# Side-chain swaps in a minibinder against a Bacillota NADH pyrophosphatase

A tryptophan on a strand near the C-terminus is the landmark of this site on NADH pyrophosphatase from Bacillota. Other aromatic side chains and a mix of acidic and basic residues make up much of the remaining surface. The binder is a 67-residue miniprotein with three helices.

Target sequence: MTYHELEQVELTNMCAIIDKKTHKVLVQERKKSWTGIAFPGGHLEKGEALVPSTIREIKEETGLDITNLKLCGVKDWFEPEKNRRYMVFLYSTTEFSGQLINETDEGKVFWQDINQLANLNLASSFLEMADMMLHSTYSEFVYEIDGEHWEKKFY

Starting binder: DEDQAIKEPLLDLGVEASKEKDKAKIAKIKSKLEDMYAENDGGKGMSPSTRKMYQRVMRLIQRKLQQ

Predicted starting complex, target first:
């Protein structure tokens, strides 16, 4: 008797925190030279729900309390060598409070004009994710890997 | 998350390398990967799954440079 095979899943999140009054979004500059500017986020803890994990990660990395999170889509890929799917749940919110912690062990956080994002040293595929999180373009950004053929797909 | 910051560039470099035909440009991608590996304590700063992804992208690059 065969049921659906289970696969391992690595669950992570990111959140675009948007200040509508200033037309800025909160970004993070990591300390390693090759990482670039990204949205804050991190891993779910074991047994943790998606939205609470995102709120916790944002509090830890930025000091801000966020509410009213909107799920904008997912970024994902399958890693056949580990029989594992990696998932990034992409959230946004315009509702935040508290005092920004400008630097942590993970790097600096700062407000960036949304129209000037392309001028920064951006993390890989940042603009594609930002389109999903800020402009509601696609529901899924997936890497399809088949031998030597690697492709980004947007649905 | 520090490991996620490594995995995502690896995937993008894999896509770039898979499409690229110019060996000089492929060699530049290889150099970026080597820099990432060195900056992560020679792979010790990568999770086991991230190291396997790195090795997969490097094998793709090596095969393309030999064609």
């Amino acid at each position: 008797m065969t049921y659906h095979e289970l696969e391992q899943v690595e669950l992570t999140n990111m959140c675009a925190i948007i200040d509508k009054k200033t037309h800025k979004v909160l970004v993070q500059e990591r300390k390693k030279s090759w990482t670039g500017i990204a949205f804050p986020g991190g891993h779910l803890e074991k047994g943790e729900a998606l939205v609470p994990s995102t709120i916790r990660e944002i509090k830890e990395e930025t000091g801000l309390d966020i509410t009213n999170l909107k799920l904008c889509g997912v970024k994902d890929w399958f890693e056949p060598e580990k029989n594992r799917r990696y998932m990034v749940f992409l959230y946004s919110t315009t509702e935040f409070s508290g005092q920004l912690i400008n630097e942590t062990d993970e790097g600096k956080v700062f407000w960036q004009d949304i129209n000037q994002l392309a001028n920064l040293n951006l993390a890989s595929s940042f603009l594609e994710m930002a389109d999903m999180m800020l402009h509601s373009t696609y529901s899924e950004f997936v890497y399809e890997i088949d031998g030597e053929h690697w492709e980004k797909k947007f649905y | 998350d520090e490991d996620q910051a490594i995995k995502e560039p690896l995937l993008d470099l894999g896509v770039e390398a898979s499409k690229e035909k110019d060996k000089a440009k492929i060699a530049k991608i290889k150099s970026k990967l080597e820099d990432m590996y060195a900056e992560n304590d020679g792979g010790k700063g990568m999770s086991p799954s991230t190291r396997k992804m790195y090795q997969r992208v490097m094998r793709l690059i090596q095969r393309k440079l030999q064609q």

All structures and outcomes here come from computation, not from experiment.

The binder's helix 1 runs across the site to that tryptophan, target W150, which helix 3 also meets. Helix 2 reaches target W34. Each mutant is compared with the baseline, the best design up to that point.

## 1. Positions 12 and 56

Swapping D to Y at position 12 and R to H at position 56 appears highly detrimental to predicted binding. In the baseline, binder D12 on helix 1 hydrogen-bonds to target S124, S125 and Y143, while binder R56 on helix 3 pairs with target E81 and lies against W150. The mutant cannot be placed reliably, so its contacts are unknown. A tyrosine plausibly fits poorly where a short carboxylate sat, but either swap could be responsible.

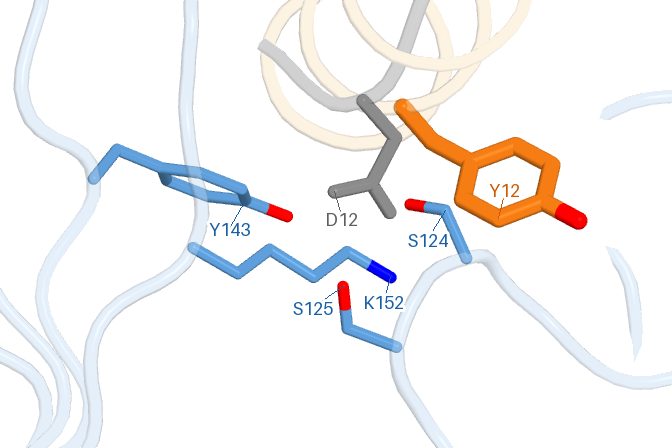
D to Y at position 12, with the old side chain gray, the new one orange, and target S124, S125, Y143 and K152 blue. Only one of the repeated predictions is pictured each time, with dashes for its possible hydrogen bonds; the discussion ignores those that don't recur across predictions.

## 2. Positions 7 and 14

The mutant with K to L at position 7 and G to Y at position 14 is predicted to perform far worse than the baseline. On helix 1, binder K7 forms salt bridges with target E10 and E79 and rests on W77 and Y86; leucine contacts only E79. The new tyrosine leans on target W150, which glycine hardly reached, and the binder shifts. Added bulk at position 14 may force that move, though neither swap is tested alone.

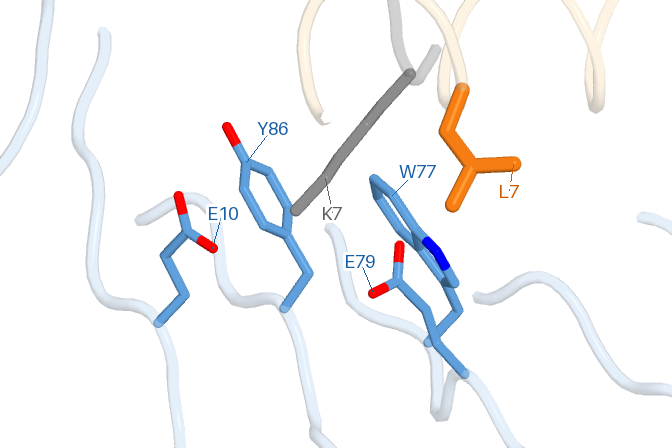
K to L at position 7, with target E10, W77, E79 and Y86.

## 3. Positions 7 and 39

After swapping K to T at position 7 and E to V at position 39, the binder is predicted to hold the target more tightly than the baseline does. Threonine gives up the lysine's salt bridges, and valine on helix 2 gives up hydrogen bonds to target S33 and W34. Elsewhere, binder D3 trades an unfavorable approach to target E10 for a salt bridge with K82. That trade, or removing the lysine's charge from beside target R84, may contribute, but both also occur in mutant 2, so the contacts leave the gain partly unexplained. Both swaps enter the baseline.

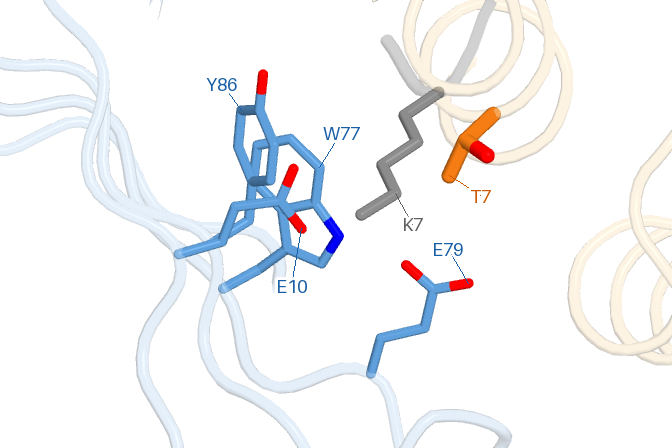
K to T at position 7, with target E10, W77, E79 and Y86.

## 4. Positions 4 and 56

With Q to E at position 4 and R to E at position 56, the binder is expected to bind less strongly. Position 4 on helix 1 still lies against target Y86 but now brings a negative charge near target E10. Reversing the charge at position 56 removes the salt bridge to target E81 and most contact with W150. Both swaps put acid near acid, a likely source of the loss.

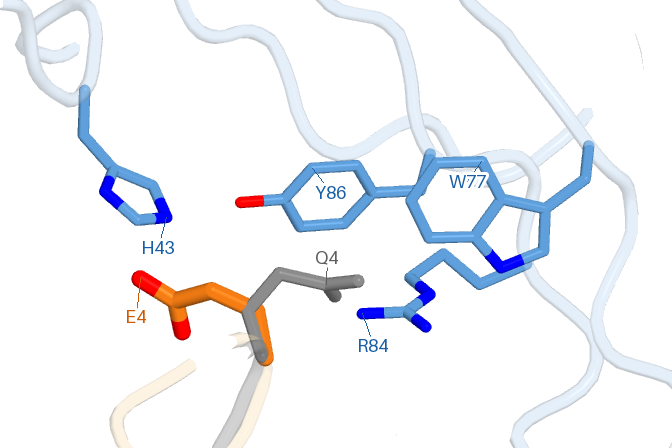
Q to E at position 4, with target H43, W77, R84 and Y86.

## 5. Positions 15 and 67

Swapping V to L at position 15 and Q to V at position 67 appears very damaging to modelled binding. Leucine on helix 1 meets the same target residues as valine: Y143, W150, E151 and K152. However, binder S18 loses its hydrogen bonds to the target backbone at E148 and W150. Since the terminal position 67 has little contact before or after, the likelier cause is the longer leucine propping the helix away from the strand.

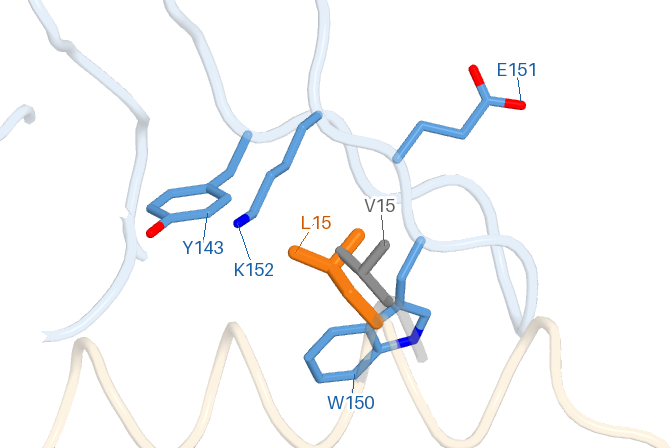
V to L at position 15, with target Y143, W150, E151 and K152.

## 6. Positions 2 and 53

Against the target, the mutant with E to W at position 2 and M to N at position 53 is computed to fare much worse than the baseline. Tryptophan at the start of helix 1 touches target K32 but cannot replace the salt bridge. On helix 3, asparagine gives up most of methionine's contact with target E79 and E81. Binder R56 also loses its bridge to target E81, and binder L60 leaves target W150, suggesting that helix 3 is less well seated.

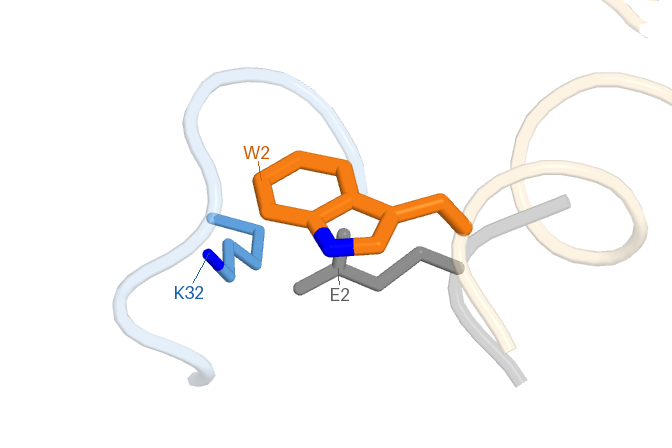
E to W at position 2, with target K32.

## 7. Positions 5 and 56

After A to E at position 5 and R to K at position 56, the predicted grip is about as tight as the baseline's. Lysine preserves the contacts with target E81 and W150, as suits another long, positive side chain. The new glutamate on helix 1 pairs with target R30, while binder E2 loses its bridge to target K32, so gain and loss may cancel. Neither swap is kept.

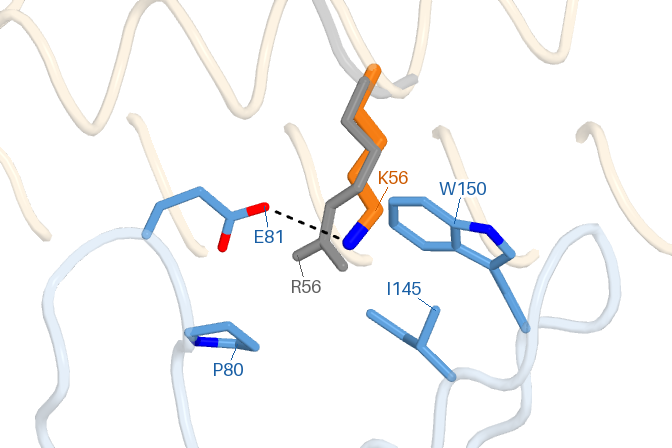
R to K at position 56, with target P80, E81, I145 and W150.

## 8. Positions 2 and 56

Given E to P at position 2 and R to E at position 56, the binder is predicted to bind less strongly. Proline only grazes target K32, and glutamate makes no lasting contact where arginine engaged target E81 and W150. Other contacts are unchanged, so these local losses probably explain the result.

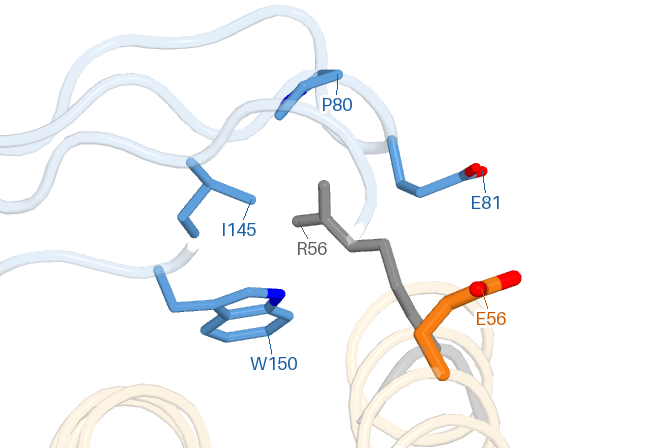
R to E at position 56, with target P80, E81, I145 and W150.

## 9. Positions 1 and 63

Swapping D to N at position 1 and R to E at position 63 appears inconsequential for predicted binding. The binder's first residue stays against target H43 and moves its hydrogen bond to target E10. Near the end of helix 3, a salt bridge to target E148 becomes a meeting of like charges. Either that bridge matters little or the asparagine compensates. The baseline stands.

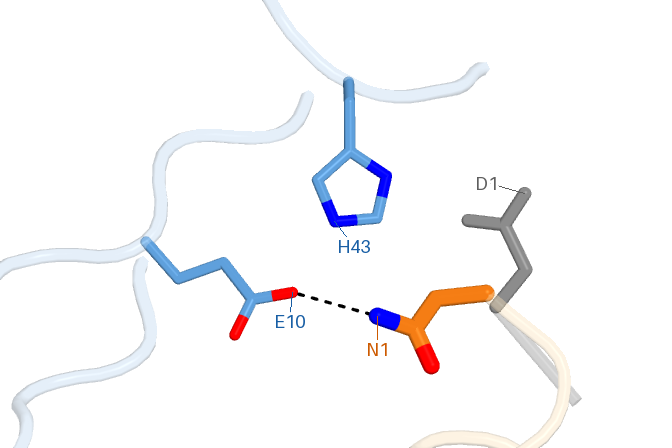
D to N at position 1, with target E10 and H43.

## 10. Positions 9 and 28

The mutant with P to A at position 9 and K to A at position 28 is predicted to outperform the baseline. Alanine 9 makes less contact with target S124 than proline did, and position 28 on helix 2 has no stable partner either way. Binder M53 moves from target E79 to W150, while binder D12 loses its hydrogen bond to target S124. These contacts do not clearly explain the gain. Replacing proline may steady helix 1 by restoring a backbone hydrogen bond, although that swap is not isolated. Both alanines are carried forward.

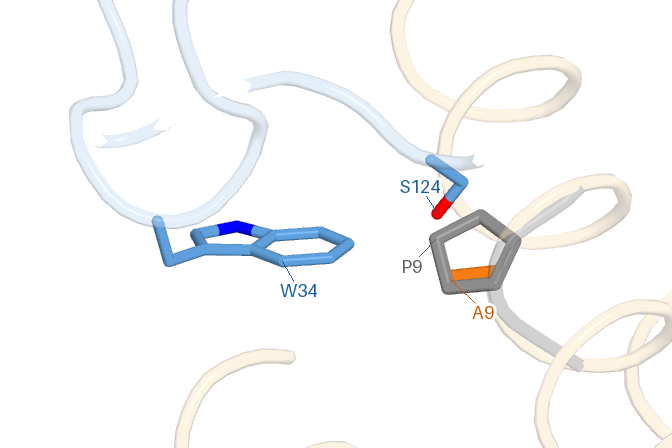
P to A at position 9, with target W34 and S124.

## 11. Positions 2 and 11

After E to A at position 2 and L to S at position 11, the modelled binder holds on far more loosely than the baseline. Binder L11, midway along helix 1, nestles against target W77 and Y143; serine reaches only Y143. Alanine also forfeits the salt bridge to target K32. A small polar residue probably covers this aromatic patch poorly, though both swaps may contribute.

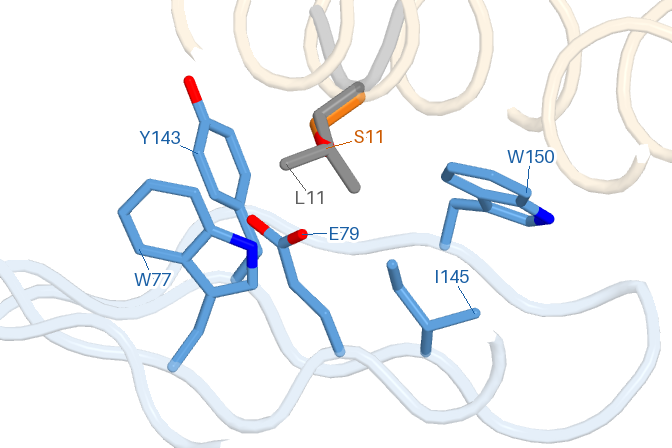
L to S at position 11, with target W77, E79, Y143, I145 and W150.

## 12. Positions 11 and 12

With L to V at position 11 and D to H at position 12, binding is expected to be much weaker. Valine retains target W77 and Y143 and adds I145. Histidine stays against target S124 but loses the aspartate's hydrogen bonds to target S125 and Y143 and its salt bridge to K152. Losing this polar network is the more evident explanation, although valine also favors a helix less than leucine does.

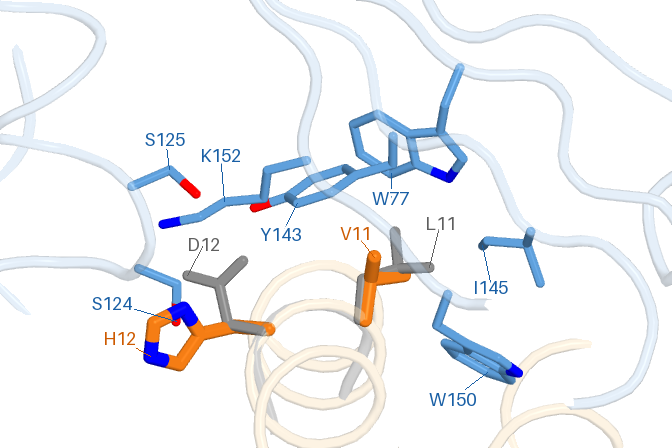
L to V at position 11 and D to H at position 12, with target W77, S124, S125, Y143 and K152.

## 13. Positions 6 and 39

Swapping I to V at position 6 and V to K at position 39 appears to leave computed binding about the same. In the current baseline, both binder residues touch target W34. The smaller valine at position 6 maintains its contact, which may suffice even though lysine only brushes the tryptophan. Neither swap is adopted.

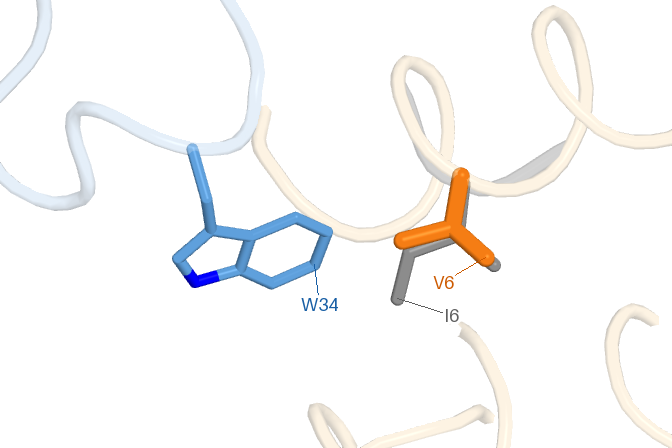
I to V at position 6, with target W34.

## 14. Positions 3 and 6

The mutant with D to N at position 3 and I to M at position 6 is predicted to perform worse than the baseline. Neutral asparagine loses the salt bridge to target K82, and flexible methionine does not settle on target W34. The binder shifts, and its E2 loses the bridge to target K32. The original pair may help locate the start of helix 1.

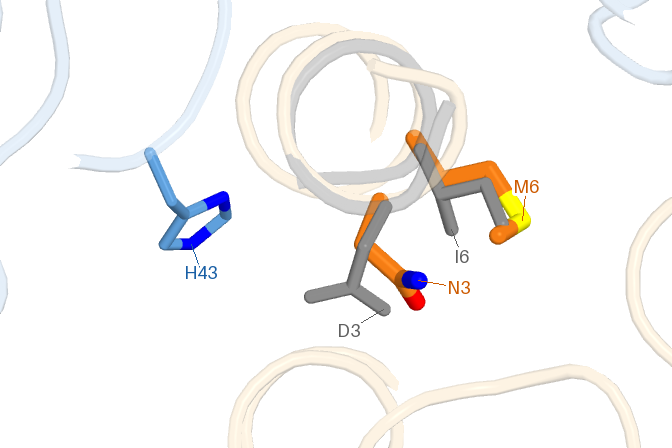
D to N at position 3 and I to M at position 6, with target H43 and the old binder overlaid on the new pose.

## 15. Positions 1 and 18

After D to L at position 1 and S to N at position 18, the predicted hold is looser than the baseline's. Leucine removes a negative charge near target E10 but finds little to touch. Asparagine on helix 1 still meets target W150, yet lacks serine's hydrogen bonds to the target backbone at E148 and W150. The short hydroxyl side chain seems better matched to that spacing.

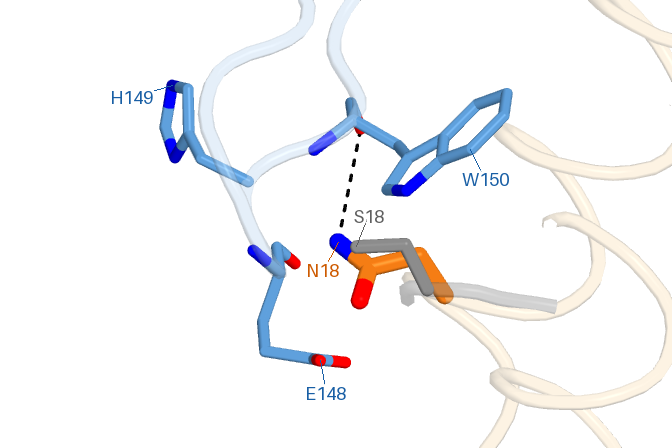
S to N at position 18, with target E148, H149 and W150.

## 16. Positions 53 and 63

If the binder takes M to R at position 53 and R to N at position 63, it is expected to bind less strongly. Arginine 53 keeps contact with target E81 and W150 and adds a salt bridge to E81, while position 63 drops from a salt bridge to a hydrogen bond with target E148. The contacts offer no clear cause. Mutant 9 tolerates losing that bridge, so suspicion falls on position 53, where arginine may crowd binder R56 with like charge.

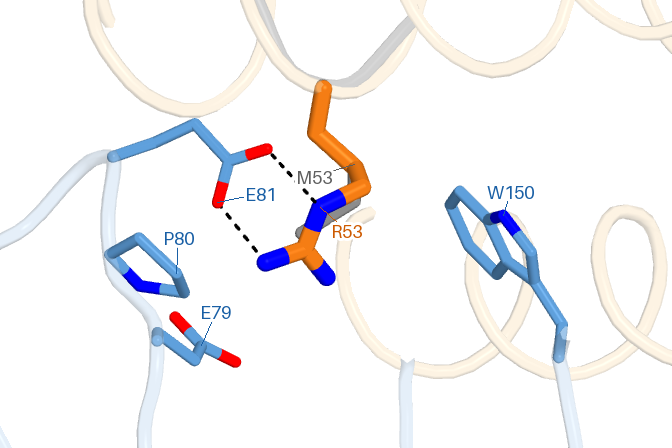
M to R at position 53, with target E79, P80, E81 and W150.

## 17. Positions 11 and 56

Swapping L to F at position 11 and R to P at position 56 appears severely detrimental to predicted binding. Phenylalanine keeps target W77 and Y143 and also reaches E79, I145 and W150. Proline touches target W150 but loses the bridge to E81. It may distort helix 3, or the phenylalanine may overfill its patch; the paired swaps cannot separate these possibilities.

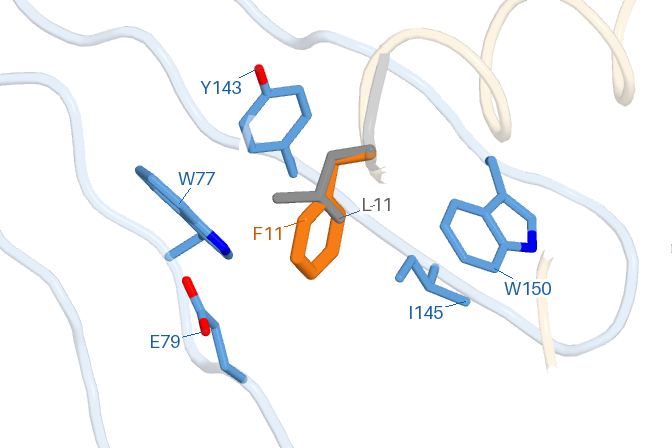
L to F at position 11, with target W77, E79, Y143, I145 and W150.

## The resulting design and what the target favors

The best design is mutant 10, predicted to bind far better than the start. It carries K to T at position 7, P to A at position 9, K to A at position 28 and E to V at position 39.

Final binder: DEDQAITEALLDLGVEASKEKDKAKIAAIKSKLEDMYAVNDGGKGMSPSTRKMYQRVMRLIQRKLQQ

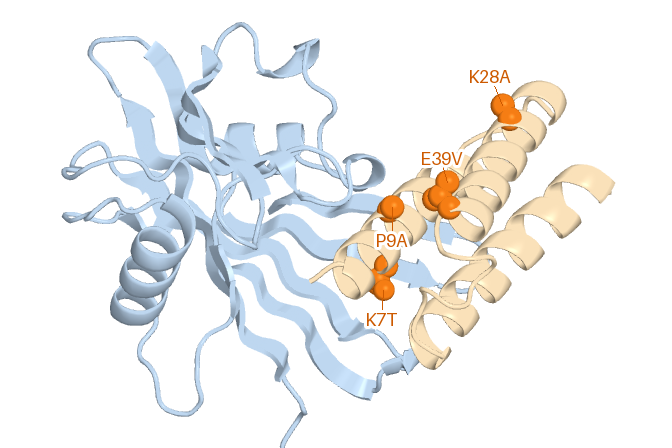
The final complex, with the target pale blue, the binder pale orange and side chains that differ from the start as orange spheres.

Because every mutant pairs two swaps, preferences at single positions are inferences. The predictions favor a proline-free helix 1 with closely fitted side chains: leucine at 11 against target W77 and Y143, aspartate at 12 bonding to target S125, Y143 and K152, compact valine at 15 beside target W150, and serine at 18 against the target backbone. Earlier in that helix, they favor acids at 2 and 3 facing target K32 and K82, isoleucine or valine at 6 on target W34, and threonine at 7.

On helix 3, they favor hydrophobic residues at 53, 57 and 60 around target W150, with arginine or lysine at 56 reaching target E81. Binder positions 1, 5, 39 and 63 seem more forgiving. The predictions argue against larger residues at 12, 15 and 18, small polar ones at 11 and 53, and acid or proline at 56.